Side-chain requirements of a minibinder for alkyl hydroperoxide reductase C

The site on bacterial alkyl hydroperoxide reductase C posed a problem of mixed chemistry. Built largely from loops, it interspersed hydrophobic side chains with hydroxyls, charges and backbone groups, and polar atoms are costly to bury without a partner. All structures and binding outcomes here were predicted by a model, and none was measured.

Target sequence: MLKVGQKFQYPKVKVYWQGEIKELNLEDYKGKWLVLVSHPAAFTSVCQEELTELSKLYQEFTKLGAEIMSLSTDSVYTLKSWKESTNELKNIQFPMISDSTHNLTCLLGTYDENTGLTRRGTVIINPEGIVTYISVNDYLVGRNTNEILRTLQACKFVYENPGKACPPNWNPQLINT

Starting 76-residue binder: GRRRYSPNMTPEELDLFRLEGKLELIALFRRAFGRTPEERARDRAFMRAALEQYEREHGPGARRDAERLLRRYRNQ

Structure prediction before any mutation:
């Protein structure tokens, strides 16, 4: 099980992305920030709401030099059907990873063997492949997507400013004022 | 009873196990949030997609196992 401070082994993953089912080699994303957001199941309300809110923030992640990807144990065909049939999800620009083998969700420590689903995991990986943040919410506890963005900004600040730290309740907007 | 995970599960058995997990999650959301018309439509879309994917991956005989499981959860 992966821990903060450990090196992430970048796998090949099957995704639905840009209207296509394809394989990505996540090694190609080394050198960028990587934000993996696991969610229990396609066609469920909290998952839909989380991905909708993440989609609204996509450009903010891109501006920070980050790639965001969603992740579930659904088949890639289920993910395609979900995105294509759900108006709120049609604008998603990030890859939707199908971890039908559960290998990635097991590595991340988010897989629930009692259900065959993943819990709501959020994992941030820096450009050198080191894990800087892991959180896991239970099924009924939807995530604050702005907090995911704020946490990425904090990880990036520390990465870019050796010897500095983000104090409690750190907010990048307070730094600008 | 819920089927228990086994490391000896065939791919078909594993996918049926996961389908049951998804149905339990849907039932949990139903108890927590109730059933709106939107939620009922979402449940129907999930059920249709699940049957289509199960048949695509495992054939028409396997679809029957998935339909039996879905029927078990309709009354919850």
């Amino acid at each position: 099980m992966l821990k903060v401070g450990q090196k992430f082994q970048y796998p090949k993953v099957k995704v639905y992305w840009q209207g296509e089912i394809k394989e990505l080699n996540l090694e190609d994303y080394k050198g960028k920030w990587l934000v993996l957001v696991s969610h229990p199941a396609a066609f469920t309300s909290v998952c839909q709401e989380e991905l909708t809110e993440l989609s609204k923030l996509y450009q903010e992640f891109t501006k920070l030099g980050a790639e965001i990807m969603s992740l579930s144990t659904d088949s890639v065909y289920t993910l395609k059907s979900w995105k294509e049939s759900t108006n709120e999800l049609k604008n998603i620009q990030f890859p939707m990873i199908s971890d039908s083998t559960h290998n990635l969700t097991c590595l991340l420590g988010t897989y629930d063997e009692n259900t065959g689903l993943t819990r709501r995991g959020t994992v941030i990986i820096n450009p050198e492949g080191i894990v800087t943040y892991i959180s896991v919410n239970d099924y009924l506890v939807g995530r604050n997507t702005n907090e995911i963005l704020r946490t990425l900004q904090a990880c990036k600040f520390v990465y870019e400013n050796p010897g500095k730290a983000c104090p409690p309740n750190w907010n990048p907007q307070l730094i600008n004022t | 009873g819920r089927r228990r995970y086994s490391p000896n599960m065939t791919p078909e058995e594993l996918d049926l196990f996961r389908l049951e997990g998804k149905l339990e999650l849907i039932a949990l959301f139903r108890r927590a949030f109730g059933r709106t018309p939107e939620e009922r439509a979402r449940d129907r879309a999930f059920m249709r997609a699940a049957l289509e994917q199960y048949e695509r991956e495992h054939g028409p005989g396997a679809r029957r196992d998935a339909e039996r499981l879905l029927r078990r959860y309709r009354n919850q």

The starting binder, which served as the first working design, met the site mainly through two helices. Helix 1 ran from the target's N114–G116 loop to L140, with binder K22 forming a salt bridge to target D74. Helix 2 lay over target F43.

The first candidate combined F17S in helix 1 with A45K in helix 2, and predicted affinity decreased. F17 had packed against the target's N114–G116 loop and A45 against target F43. The candidate could not be placed reliably, so neither mutation could be singled out.

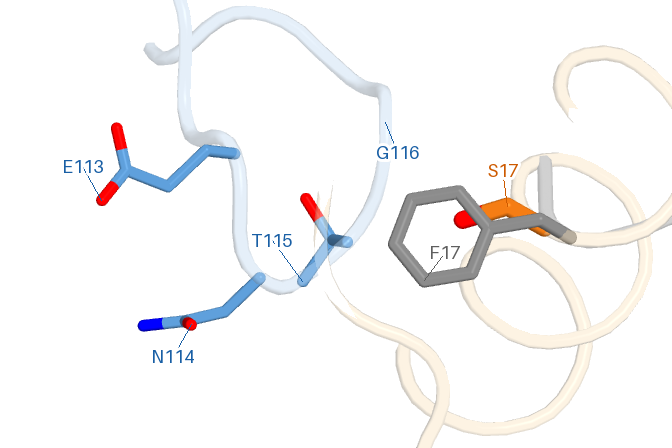
F17S beside target E113–G116, with the old side chain gray, the new one orange and target residues blue. Dashes in these pictures mark polar contacts in a single prediction; the description keeps to bonds found in a majority of the models.

Q53K, in helix 2, was predicted to diminish binding. The glutamine had only grazed target S75, Y77 and T78. Added charge may have suited this neutral patch poorly, but without a dependable model of the complex the cause remained unclear.

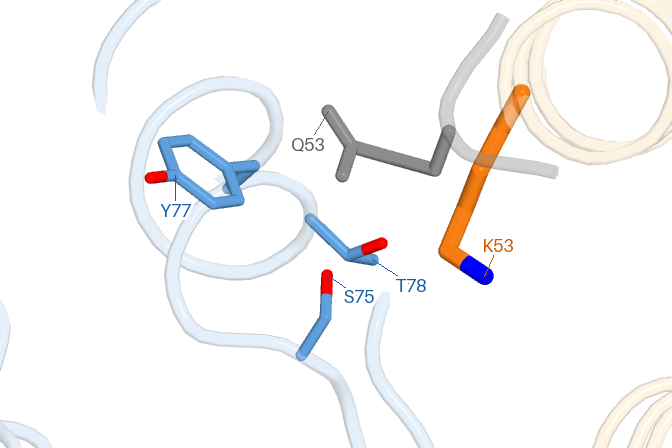
Q53K with target S75, Y77 and T78.

I26L in helix 1 and R48E in helix 2 were together predicted to be harmless, though no improvement, and were not kept. The leucine lost a faint contact with target T44, and binder position 48 made no lasting contact with either charge.

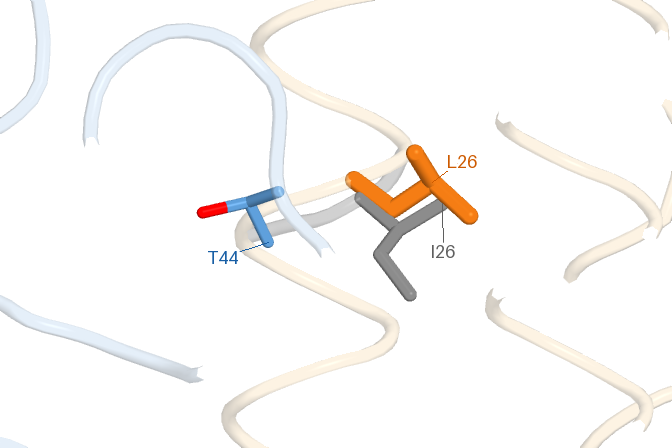
I26L next to target T44.

With F17R, predicted affinity increased greatly, and this candidate became the working design. The phenylalanine had only packed against the target's N114–G116 loop, whereas the arginine hydrogen-bonded to the N114 backbone. The loop's carbonyls probably favored a side chain able to donate a hydrogen bond, although packing also shifted at binder R18, L25 and R42.

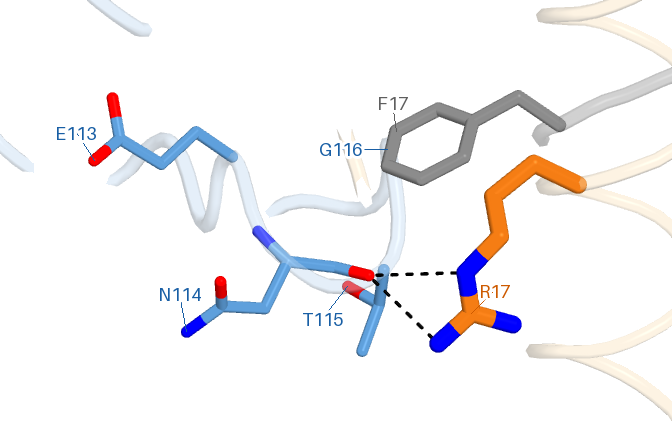
F17R against target E113–G116.

F29E in helix 1, paired with F46R in helix 2, was computed to be favorable, and both were carried forward. F29 had packed on target V46 and L140, while E29 hydrogen-bonded to the target's S45 side chain and the backbone of S45 and V46. These residues begin a helix, where free backbone NH groups suit a carboxylate. Binder R46 kept the phenylalanine's packing on target F43–S45 and added a hydrogen bond to target Q48. Either mutation could have supplied the gain.

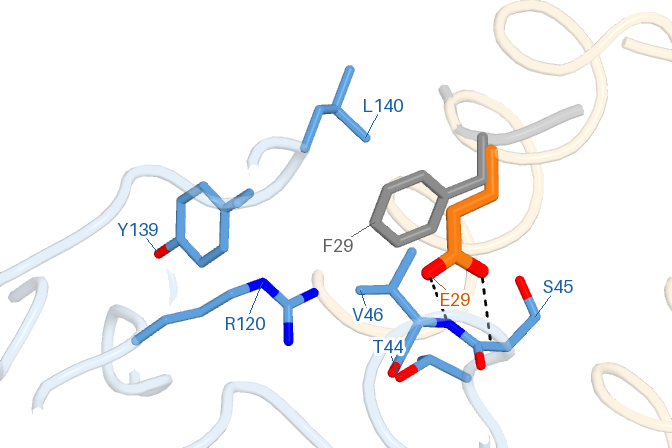
F29E with target T44–V46, R120, Y139 and L140.

The E29A candidate was expected to be a much weaker binder and was discarded. Alanine could not make the glutamate's hydrogen bonds to target S45 and V46, and no convincing binding mode remained. This suggested that the carboxylate anchored the working design.

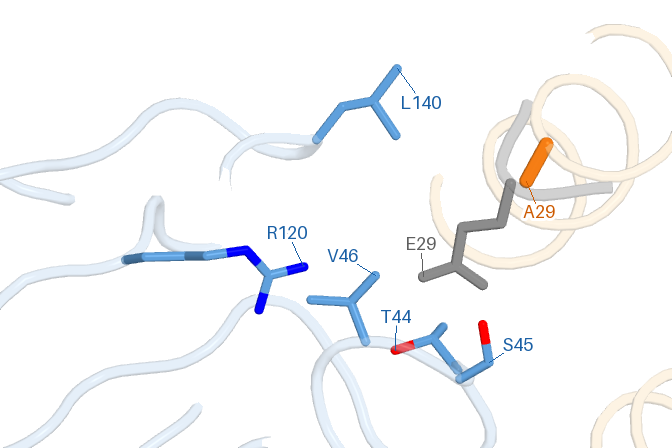
E29A laid onto the earlier design's pose, with target T44–V46, R120 and L140.

R48E alone left predicted affinity essentially unchanged and was not adopted. Neither side chain engaged the target consistently, which probably explained the tolerance of a charge reversal.

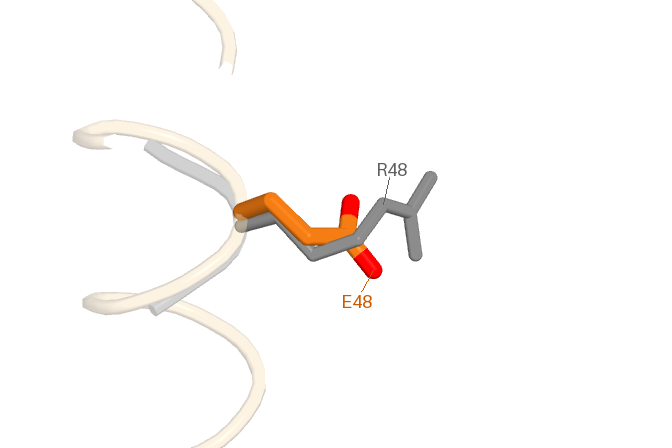
R48E, with no target residue near enough to be drawn.

L14A in helix 1 together with E57A in helix 2 was predicted to be very harmful. L14 had lightly touched target S100, H102, Y111 and G116, and E57 had hydrogen-bonded to target S75 and T78. Neither alanine held a contact. The lost hydrogen bonds offered a plausible cause, but the leucine may also have mattered.

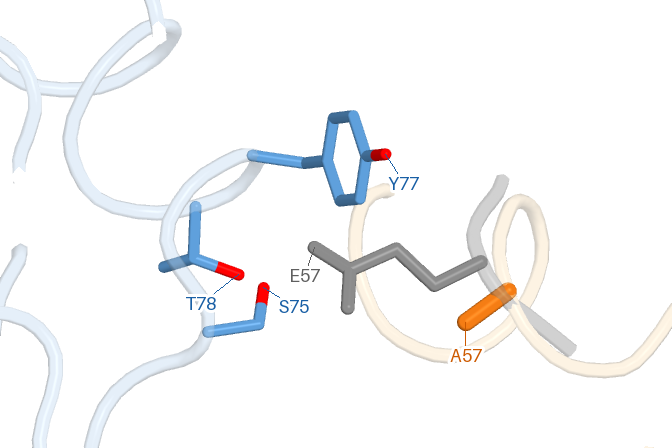
E57A facing target S75, Y77 and T78.

R18K in helix 1 with Q53M in helix 2 was computed to be neutral, and the working design stood. Like the arginine, K18 donated hydrogen bonds to the target backbone, retaining S100 and exchanging G116 for T73. M53 gave up the glutamine's hydrogen bond to target S81 but packed on target F43, Y77, T78 and S81. Each replacement apparently did comparable work.

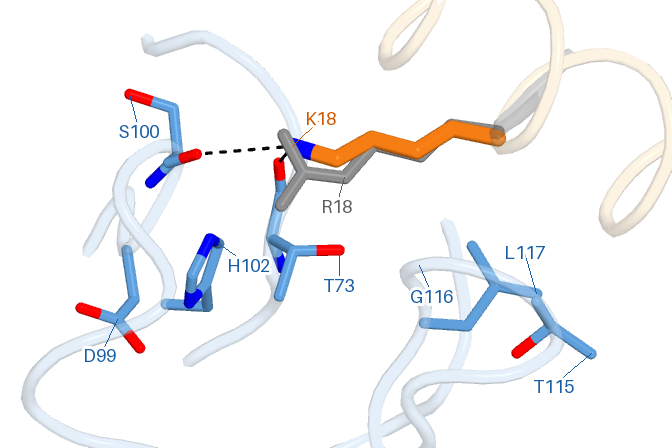
R18K among target T73, D99, S100, H102 and T115–L117.

For L14T with R18Y, predicted affinity decreased sharply. T14 lost the leucine's light contacts. Y18 still hydrogen-bonded to the target's S100 backbone, but lost the bond to G116 and the packing on S100 and L117. A rigid, neutral ring may have fitted these loops less well than a flexible cation. However, both candidates that shortened binder L14 fared badly, so position 18 could not be blamed alone.

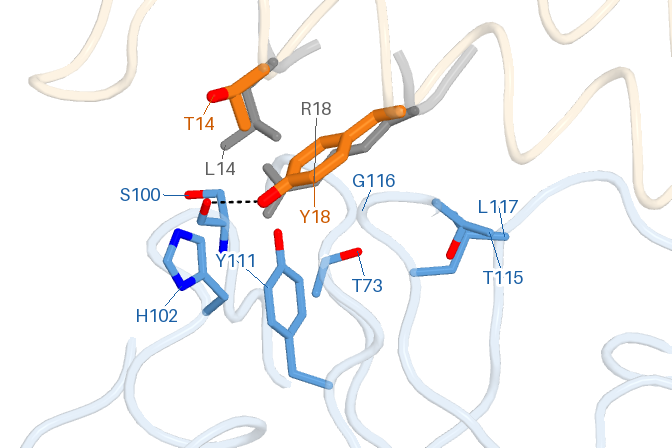
R18Y and L14T with target T73, S100, H102, Y111 and T115–L117.

The loop mutation R35M, combined with A50F in helix 2, made little difference to predicted binding and was set aside. Binder position 35 had no persistent contact in either form. F50 packed on target F43 as the alanine had, while binder Q53 lost its own contact with that ring, perhaps offsetting any benefit.

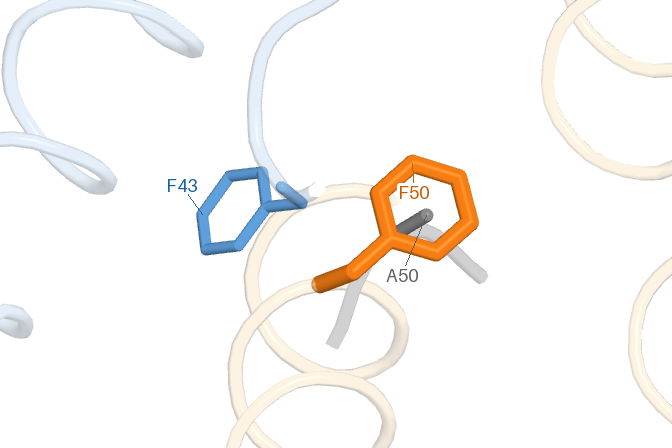
A50F beside target F43.

R17Y in helix 1 and D43Y in helix 2 were jointly predicted to boost binding, and both entered the working design. By this stage R17 only packed on target T115. Y17 both packed along target N114–G116 and hydrogen-bonded to the backbone of E113 and N114. Binder Y43 packed on and hydrogen-bonded to target S45, where the aspartate had made no stable contact.

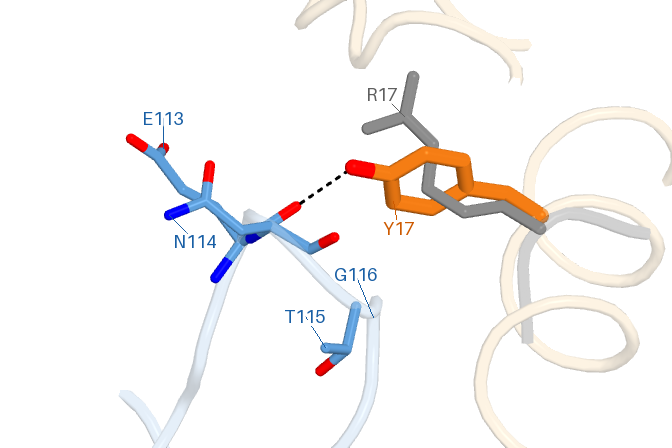
R17Y against target E113–G116.

A49E with Q53R, both in helix 2, was computed to be strongly unfavorable. The glutamate lost the alanine's packing on target F43. R53 still touched that ring but lost the packing on target T78 and the hydrogen bond to S81. Charge may have been unwelcome around the ring, consistent with the earlier Q53K result, although the two mutations were not separated.

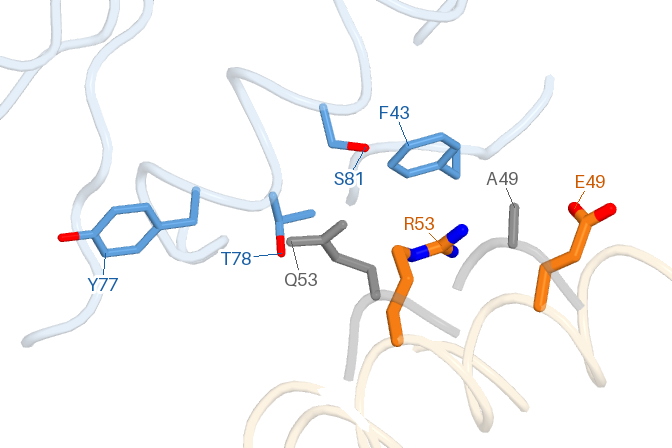
Q53R and A49E with target F43, Y77, T78 and S81.

The reversion Y17R was predicted to diminish binding, so the tyrosine stayed. The arginine kept a hydrogen bond to the target's E113 backbone and packing on T115, but lost its hold on N114 and G116. This isolated a contribution from Y17, presumably because tyrosine combined a flat packing surface, like phenylalanine's, with a donor, like arginine's.

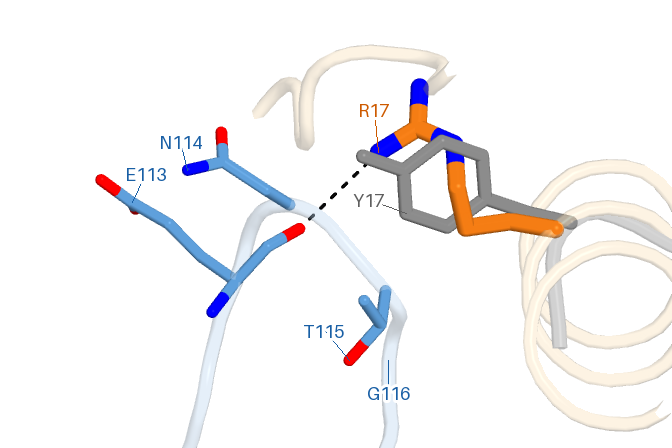
Y17R against target E113–G116.

A candidate carrying L25V and F33E, both in helix 1, was expected to be a weaker binder and was not retained. The shorter valine still packed on target T44 and Y139 but no longer reached P40, and the glutamate lost the phenylalanine's contact with target V46. Reduced hydrophobic packing at either position could have been responsible.

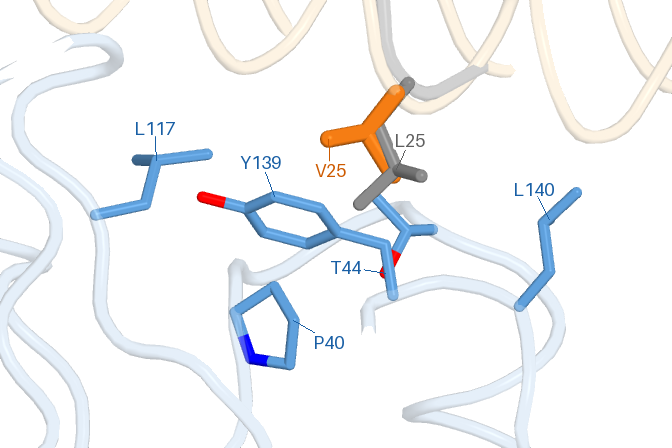
L25V with target P40, T44, L117, Y139 and L140.

A50L left predicted affinity about the same and was not kept. The leucine packed on target F43, as the alanine had, and binder Q53 again lost contact with that ring. Extra bulk appeared to be tolerated without adding anything.

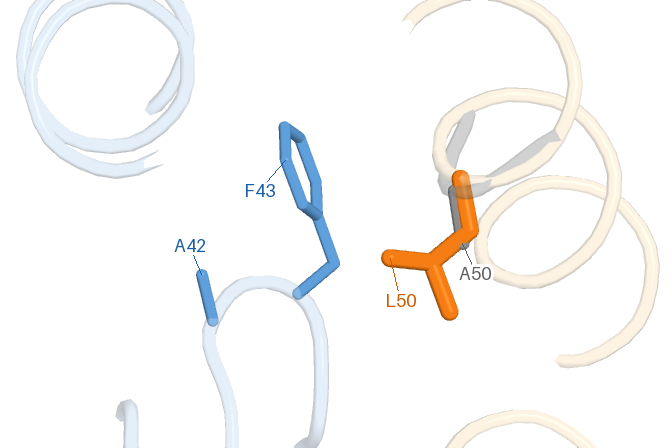
A50L beside target A42 and F43.

The best design overall carried F17Y, F29E, D43Y and F46R. It was expected to be a much stronger binder than the starting design, and its interface was modelled with confidence.

Final binder: GRRRYSPNMTPEELDLYRLEGKLELIALERRAFGRTPEERARYRARMRAALEQYEREHGPGARRDAERLLRRYRNQ

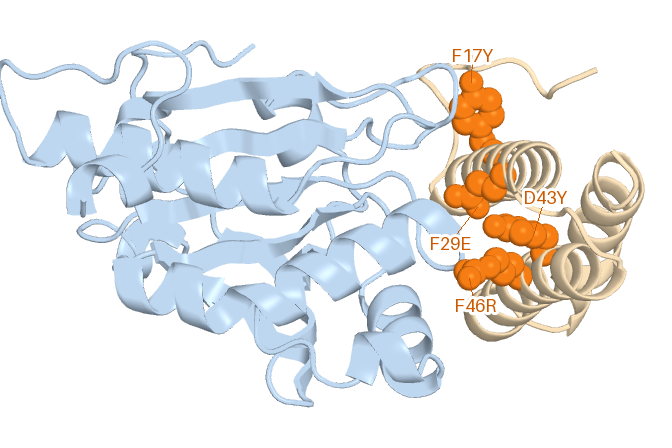
The whole final complex, with the target pale blue, the binder pale orange and side chains that differ from the start as orange spheres.

Overall, the predictions favored hydrogen bonds to the target's backbone, supported by hydrophobic packing. The clearest preferences were a carboxylate at binder position 29, facing target S45 and V46, and a hydrogen-bond donor at position 17, with tyrosine the best tried against the target's E113–G116 loop. Evidence from paired mutations also favored a flexible cation at binder position 18, leucine at 14, and glutamate at 57 for target S75 and T78. Binder Y43 and R46 supplied hydrogen bonds around target F43–Q48, though their individual contributions were not established.

Packing was best served by keeping binder L25 and F33, with uncharged residues at positions 49, 50 and 53 around target F43. The predictions argued against truncating the polar anchors, placing a positive charge at binder position 53 and, less certainly, introducing glutamate at 33 or 49. Enlarging position 50 or changing the non-contacting positions 35 and 48 offered no predicted gain.